# Minibinder mutations against the DNA polymerase beta subunit

The target was the DNA polymerase beta subunit from Thioalkalivibrio nitratireducens.

Target sequence: MRNASTIDPHTRSALAAFEPLVRKRYGAHFAGMVLFGSRARGDHRPDSDADVAIFIDATDDPIREQMDIAEDAYQVFLDTGVLIQPWVFTGRPDAPCASPAEGLLNAVEEEGLLF

Starting binder: SEELRRLDEEAIDLAFEFINGAVKLAVQTNPKKREELKEDLRELSREITDILNQIEEEDDNEDIRKIKREFKKMLPKVYQ

Modelled complex:
């Protein structure tokens, strides 16, 4: 896992604001969160989004899950100035189930930082 | 079938992109970037609609109706 110590303070602040919202929403169904993309690699620009994979154990309405989490991300932007771009997957970070965004799963596996 | 499964997965993937794009538009203040985002969302809307119509012609099921209802709720945000 690349270089967790290079996560900038703004990204850390946004993740700290986002994680409680997601945990409250899913409770025991929450299976993990992974930062990926440019903010995980450490090559982001100040206005880059923060890509975050959210893993839950199952859903029968993935569009509703995505909409709900996107609202949480919007609130984090209002509070911190960093826009989280969330992606909901089923499964666990180390054993994801079938996902509509399989190409994105490769990026999560290669560059993701668990938090 | 496997083709229908792939179409379902593509529609959901594009809907995720649309939802994230709508939030990005909501926070963008630069008029030129806002117009670029709106155009991207219009293209996504057309692609999603085309896929959902293809699936509905072959198989009218509850999952597809749910996706269409949720997608229709998102459309007004593109015109704001």
């Amino acid at each position: 896992m690349r270089n967790a110590s290079t996560i900038d303070p703004h990204t850390r602040s946004a993740l700290a604001a986002f994680e409680p919202l997601v945990r409250k929403r899913y409770g025991a169904h929450f299976a993990g969160m992974v930062l990926f993309g440019s903010r995980a690699r450490g090559d982001h620009r100040p206005d880059s989004d923060a890509d975050v994979a959210i893993f839950i154990d199952a859903t029968d309405d993935p569009i509703r899950e995505q909409m709900d989490i996107a609202e949480d991300a919007y609130q984090v932007f209002l509070d911190t100035g960093v826009l989280i771009q969330p992606w909901v997957f089923t499964g666990r970070p180390d054993a994801p189930c079938a996902s509509p965004a399989e190409g994105l799963l490769n990026a999560v596996e290669e560059e993701g930082l668990l938090f | 079938s496997e083709e229908l499964r792939r179409l379902d997965e593509e529609a959901i993937d594009l809907a995720f992109e649309f939802i994230n794009g709508a939030v990005k538009l909501a926070v963008q203040t630069n008029p030129k970037k806002r117009e670029e985002l709106k155009e991207d969302l219009r293209e996504l809307s057309r692609e999603i609609t085309d896929i959902l119509n293809q699936i509905e012609e072959e198989d009218d099921n509850e999952d597809i109706r749910k996706i269409k209802r949720e997608f229709k709720k998102m459309l007004p945000k593109v015109y704001q």

All structures and binding effects described here, however plausible, were computed rather than measured.

## E9->D

Binder E9, in helix 1, grazed target P100. The variant ranked about level with the starting design, which remained the baseline. D9 rested against P100, but that closer contact brought no clear predicted benefit.

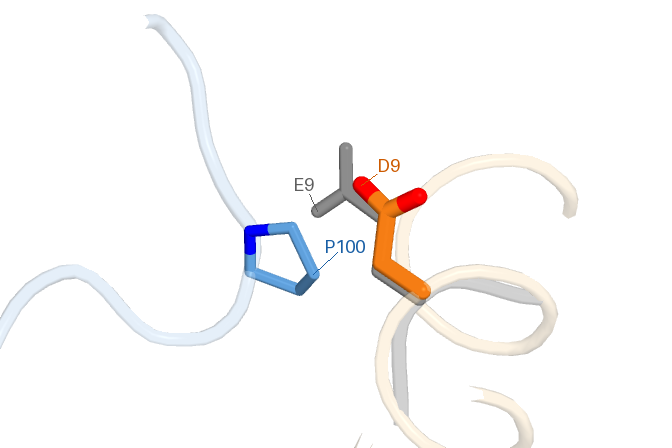
E9->D beside target P100, with the old side chain in gray, the new one in orange and the target in blue. Here and below, any dashes link polar atoms that lie close in one sampled model; the discussion ignores those that don't recur across predictions.

## N30->S

Binder N30 sat in a loop and had no lasting contact with the target. Serine was predicted to be harmless, and the baseline was unchanged. S30 also stayed clear of the target, which probably explained the indifference.

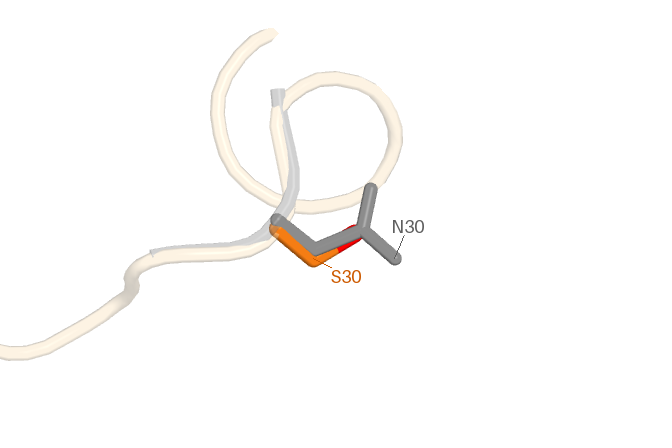
N30->S, with no target residue near enough to draw.

## K66->S

Binder K66, in helix 3, brushed target D60. The model saw neither gain nor loss, so the mutation was not kept. S66 only skimmed target D61, exchanging one marginal contact for another.

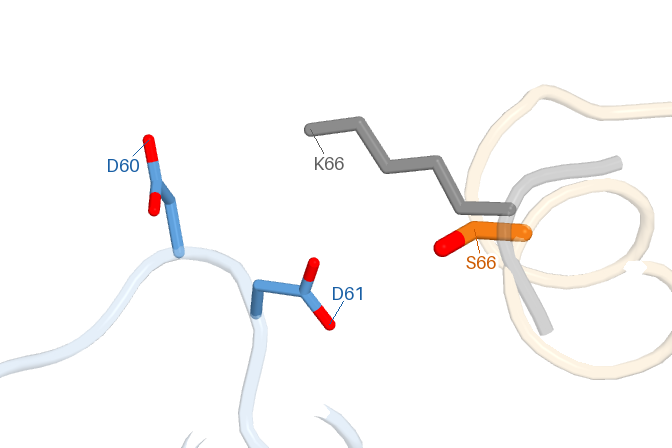
K66->S with target D60 and D61.

## I19->Q and K66->N

Binder I19, in helix 1, lay against target Q66 and M67, while binder K66 brushed target D60. The pair gave a large predicted loss and was dropped. The model could not place this binder reliably, so no new contacts could be read. A polar amide may have suited the surface of M67 poorly, although the two mutations were not separated.

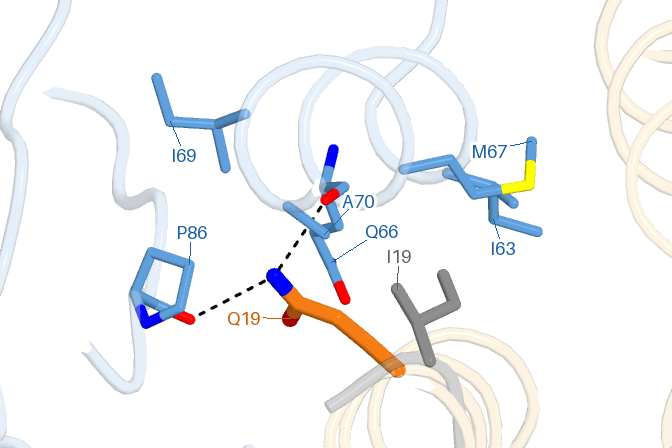
I19->Q among target I63, Q66, M67 and A70.

## D13->S and V27->I

In helix 1, binder D13 touched target P100 and A101, and binder V27 touched target Y74 and F77. This variant ranked about the same as the baseline, which stood. S13 stayed against P100 and hydrogen-bonded to its backbone, but left A101. I27 kept both aromatic partners and reached target L83, which binder K24 no longer touched. These exchanges may have evened out.

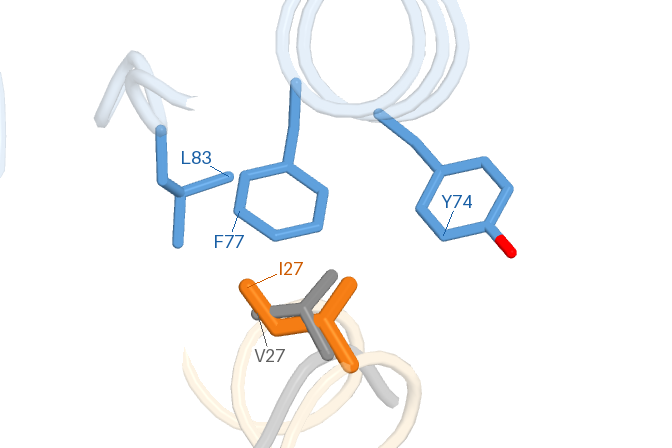
V27->I with target Y74, F77 and L83.

## V78->I

Binder V78, in helix 3, made no consistent target contact. Isoleucine was predicted to be neutral and was not carried forward. I78 did not engage the target either. Binder D13 slipped off target A101 and binder N20 stopped packing against target Q85, apparently at little cost.

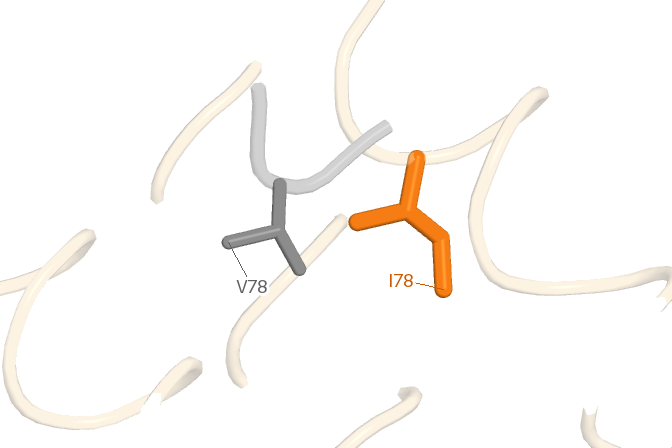
V78->I, with the old binder superimposed on the new pose and no target residue in range.

## A22->I

Binder A22, in helix 1, had no regular partner on the target. The variant ranked better and became the baseline. I22 had no such partner either, and binder M74 lost touch with target M67, so the contacts did not explain the gain. The larger hydrophobic side chain may have improved packing within the binder.

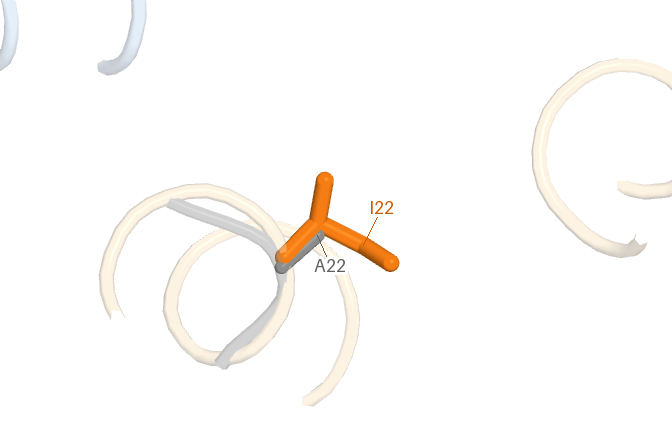
A22->I, with no target residue close enough to show.

## I19->K and E70->D

Binder I19 rested on target Q66 and M67, and binder E70, in helix 3, now formed a salt bridge with target R64. With both mutated, the design was far less likely to bind, by the model, and the baseline was retained. The binder took up a different pose, with K19 in a salt bridge to target E71 and against Y74, and D70 touching target L78. A charge at a hydrophobic contact, a shortened acid, or both could have undermined the original arrangement.

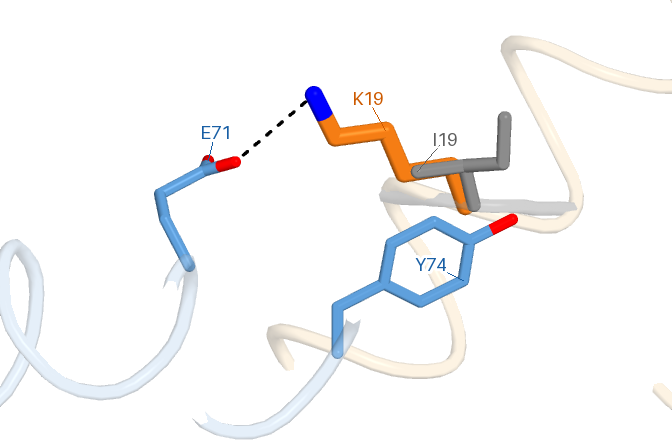
I19->K with target E71 and Y74, the old binder overlaid on the new pose.

## K66->S with I22 present

In the baseline carrying I22, binder K66 formed a salt bridge with target D61. Serine gave a predicted gain and was carried forward. S66 hydrogen-bonded to D61 and packed against target I63. Nearby, binder D63 met target P62, binder I67 met target I63, and binder E70 met target M67.

The small side chain probably let helix 3 settle closer to the target. The same mutation had been neutral in the starting design, so its value appeared to depend on the rest of the binder.

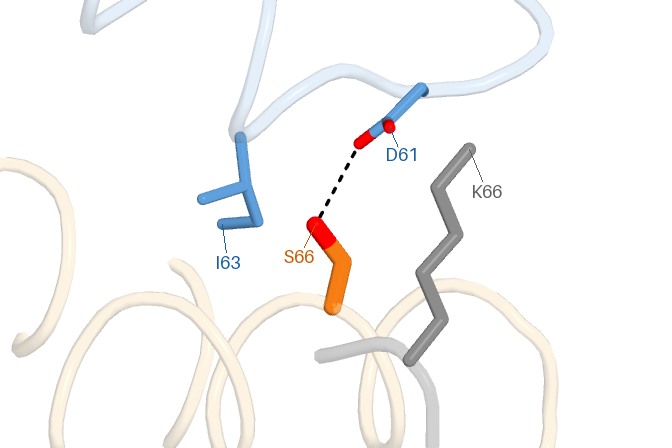
K66->S with target D61 and I63.

## N20->Q

Binder N20, in helix 1, hydrogen-bonded to target Q66 and to the backbone of target P86. Glutamine was far inferior by the score and was discarded. Q20 kept the backbone bond and lay against target Q85 and W87, but lost the bond to Q66. One extra methylene probably put the amide out of position to bridge the target's helix and strand.

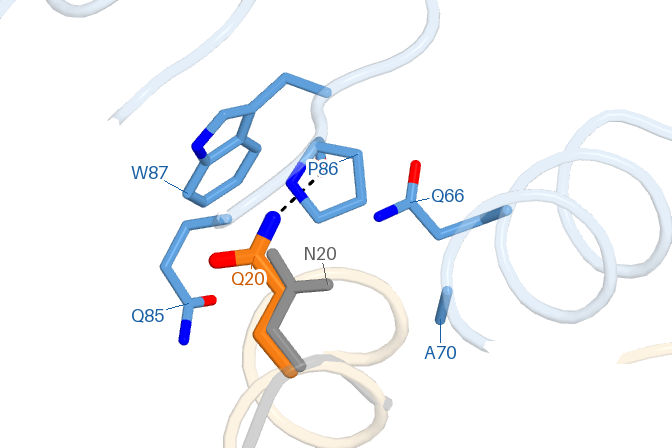
N20->Q among target Q66, Q85, P86 and W87.

## R69->H

Binder R69, in helix 3, sat near the like charge of target R64. Histidine made no appreciable difference to the ranking, and the baseline stayed. H69 had no persistent target contact, suggesting that the repulsion it removed had been minor.

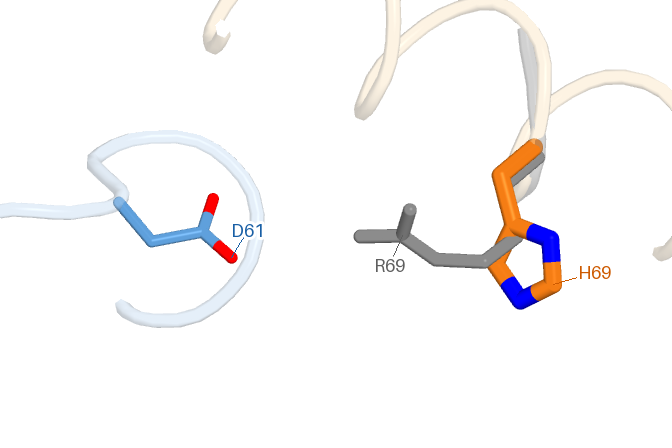
R69->H near target D61.

## E70->D

Binder E70 lay against target I63 and M67 and formed a salt bridge with target R64. Shortening it was predicted to be harmful, so glutamate was retained. D70 held none of these contacts, and binder D63 and S66 also lost their hold on target D61, P62 and I63. New contacts from binder I12 to target I63 and from binder E17 to target W87 did not compensate. Glutamate's length was probably needed to reach R64 and help seat helix 3.

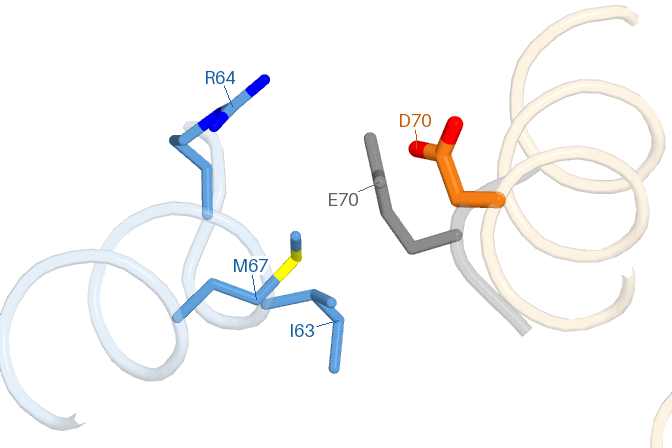
E70->D with target I63, R64 and M67.

## A15->M and E17->R

In helix 1, binder A15 just reached target I63, and binder E17 grazed target W87. Together the mutations made the design more likely to bind, by the model, and both entered the baseline. M15 packed against I63 and R17 against W87. Binder I12 also met target I63, binder N20 added a hydrogen bond to target Q85, and binder M74 regained target M67.

Methionine could cover more of a hydrophobic side chain than alanine, and arginine often lies favorably along a tryptophan ring. Either or both may have supplied the gain.

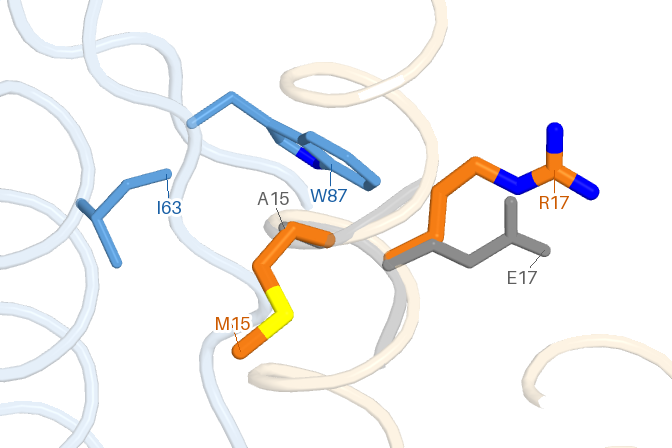
A15->M and E17->R with target I63 and W87.

## V27->W

Binder V27 sat against the rings of target Y74 and F77. Tryptophan ranked far worse and was not kept. W27 still touched Y74 but exchanged F77 for target L78. Elsewhere, binder I12 left target I63, which binder E70 now touched, and binder E9 met target P100. Since isoleucine had been tolerated here alongside D13->S, the indole was probably too bulky for the site.

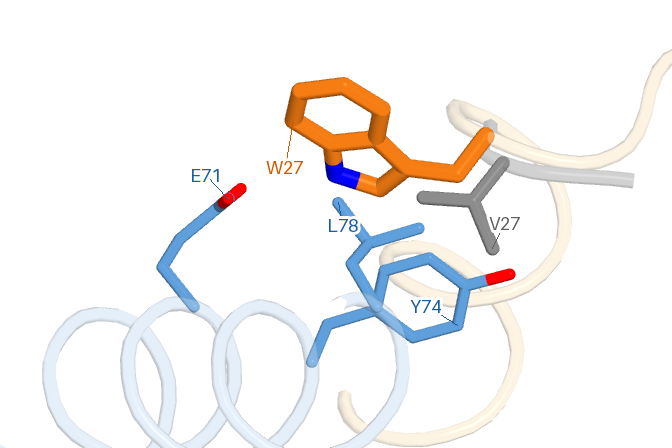
V27->W with target E71, Y74 and L78, the old binder superimposed on the new pose.

## I19->L and E70->P

Binder I19 contacted target Q66 and M67, while binder E70 paired with target R64 and also touched M67. The result was a predicted loss, leaving the baseline in place. L19 kept the partners of isoleucine, and P70 kept M67 without the salt bridge. Binder I12 moved from target P100 to P62, binder D13 left P100 and A101, and binder E9 met P100. The missing charge and proline's tendency to distort a helix were plausible causes, but leucine could have contributed.

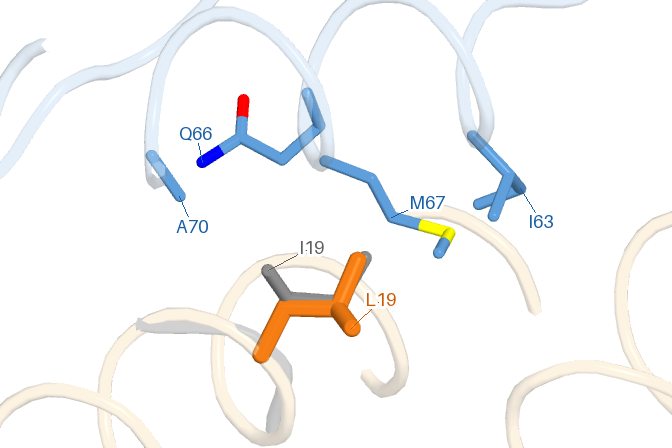
I19->L among target I63, Q66, M67 and A70.

## E62->L

Binder E62, in helix 3, had no stable contact with the target. Leucine was on a par with it by the score, and the baseline held. L62 likewise found no partner, so its hydrophobic surface seemed to go unused. Binder I12 lost target I63 without evident penalty.

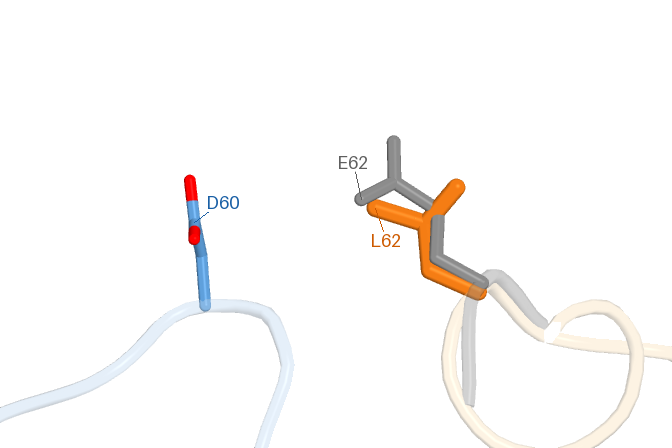
E62->L near target D60.

## D63->E

Binder D63, in helix 3, leaned on target P62. The longer acid was predicted to be harmless but was not adopted. E63 made the same contact, which apparently accommodated either length.

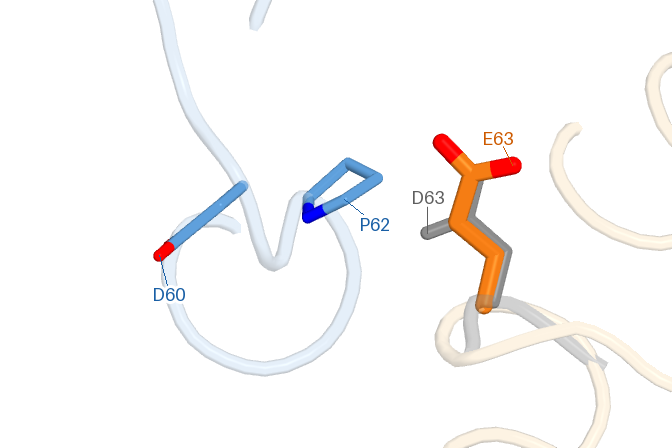
D63->E with target D60 and P62.

## M15->I and K24->R

Binder M15 covered target I63, and binder K24, in helix 1, formed a salt bridge with target D49 while touching L83. The variant ranked worse, and neither mutation was kept. Both new residues preserved those contacts, R24 added a hydrogen bond to target Q85, and binder A26 reached target Y74. However, binder N20 lost its bond to Q85, binder S66 its bond to target D61, and binder D63 its contact with target P62. Arginine may have competed with N20, or the branched isoleucine may have shifted helix 3.

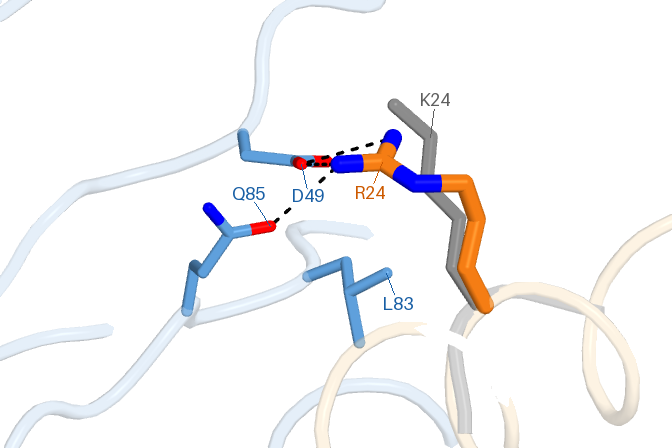
K24->R with target D49, L83 and Q85.

## R17->I and I19->M

Binder R17 lay along target W87, and binder I19 against target Q66 and M67. The combination was predicted to be very harmful and was set aside. I17 still touched W87, while M19 kept Q66 but moved from M67 to target I63. Binder V23 lost target A70 and Y74, binder D63 lost target P62, and binder E9 gained target P100. Helix 1 may have seated less well, though the effect could not be assigned to either mutation.

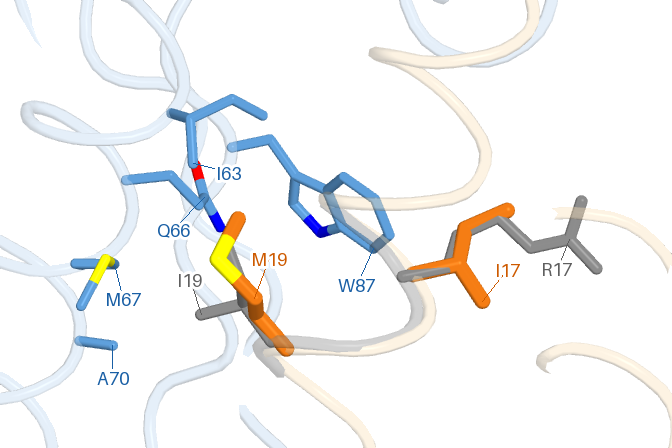
I19->M and R17->I with target I63, Q66, M67, A70 and W87.

## The resulting design

The best design carried A22->I, K66->S, A15->M and E17->R. It ranked far better than the start, and the model was confident of its interface.

Final binder: SEELRRLDEEAIDLMFRFINGIVKLAVQTNPKKREELKEDLRELSREITDILNQIEEEDDNEDIRSIKREFKKMLPKVYQ

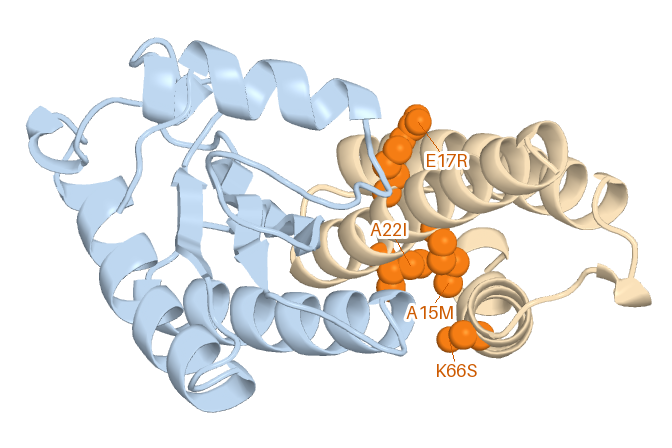
The whole final complex, with the target in pale blue, the binder in pale orange and the side chains that differ from the start as orange spheres.

## What the predictions favored for this target

The favored interface rested mainly on hydrophobic side chains along binder helix 1. Binder F16, never varied, sat amid target P62, I63, Q66, W87, V88 and P100. Binder I12 and M15 covered target I63, I19 met target Q66 and M67, and V23 and V27 spanned target A70, Y74 and F77. Position 27 suited a modest branched side chain. Away from the target, position 22 favored isoleucine over alanine.

Among polar residues, the predictions favored asparagine at binder position 20, bonding to target Q66, Q85 and the P86 backbone. Binder K24 paired with target D49, and binder R17, introduced together with M15, lay on target W87. Helix 3 did best with a small serine at 66 facing target D61 and I63, and a glutamate at 70 long enough to reach target R64.

The predictions argued against glutamine at binder position 20, tryptophan at 27 and aspartate at 70. Every variant that replaced binder I19 also ranked worse, though always with a second mutation present. The substitutions tried at binder positions 9, 30, 62, 63, 69 and 78 made little predicted difference.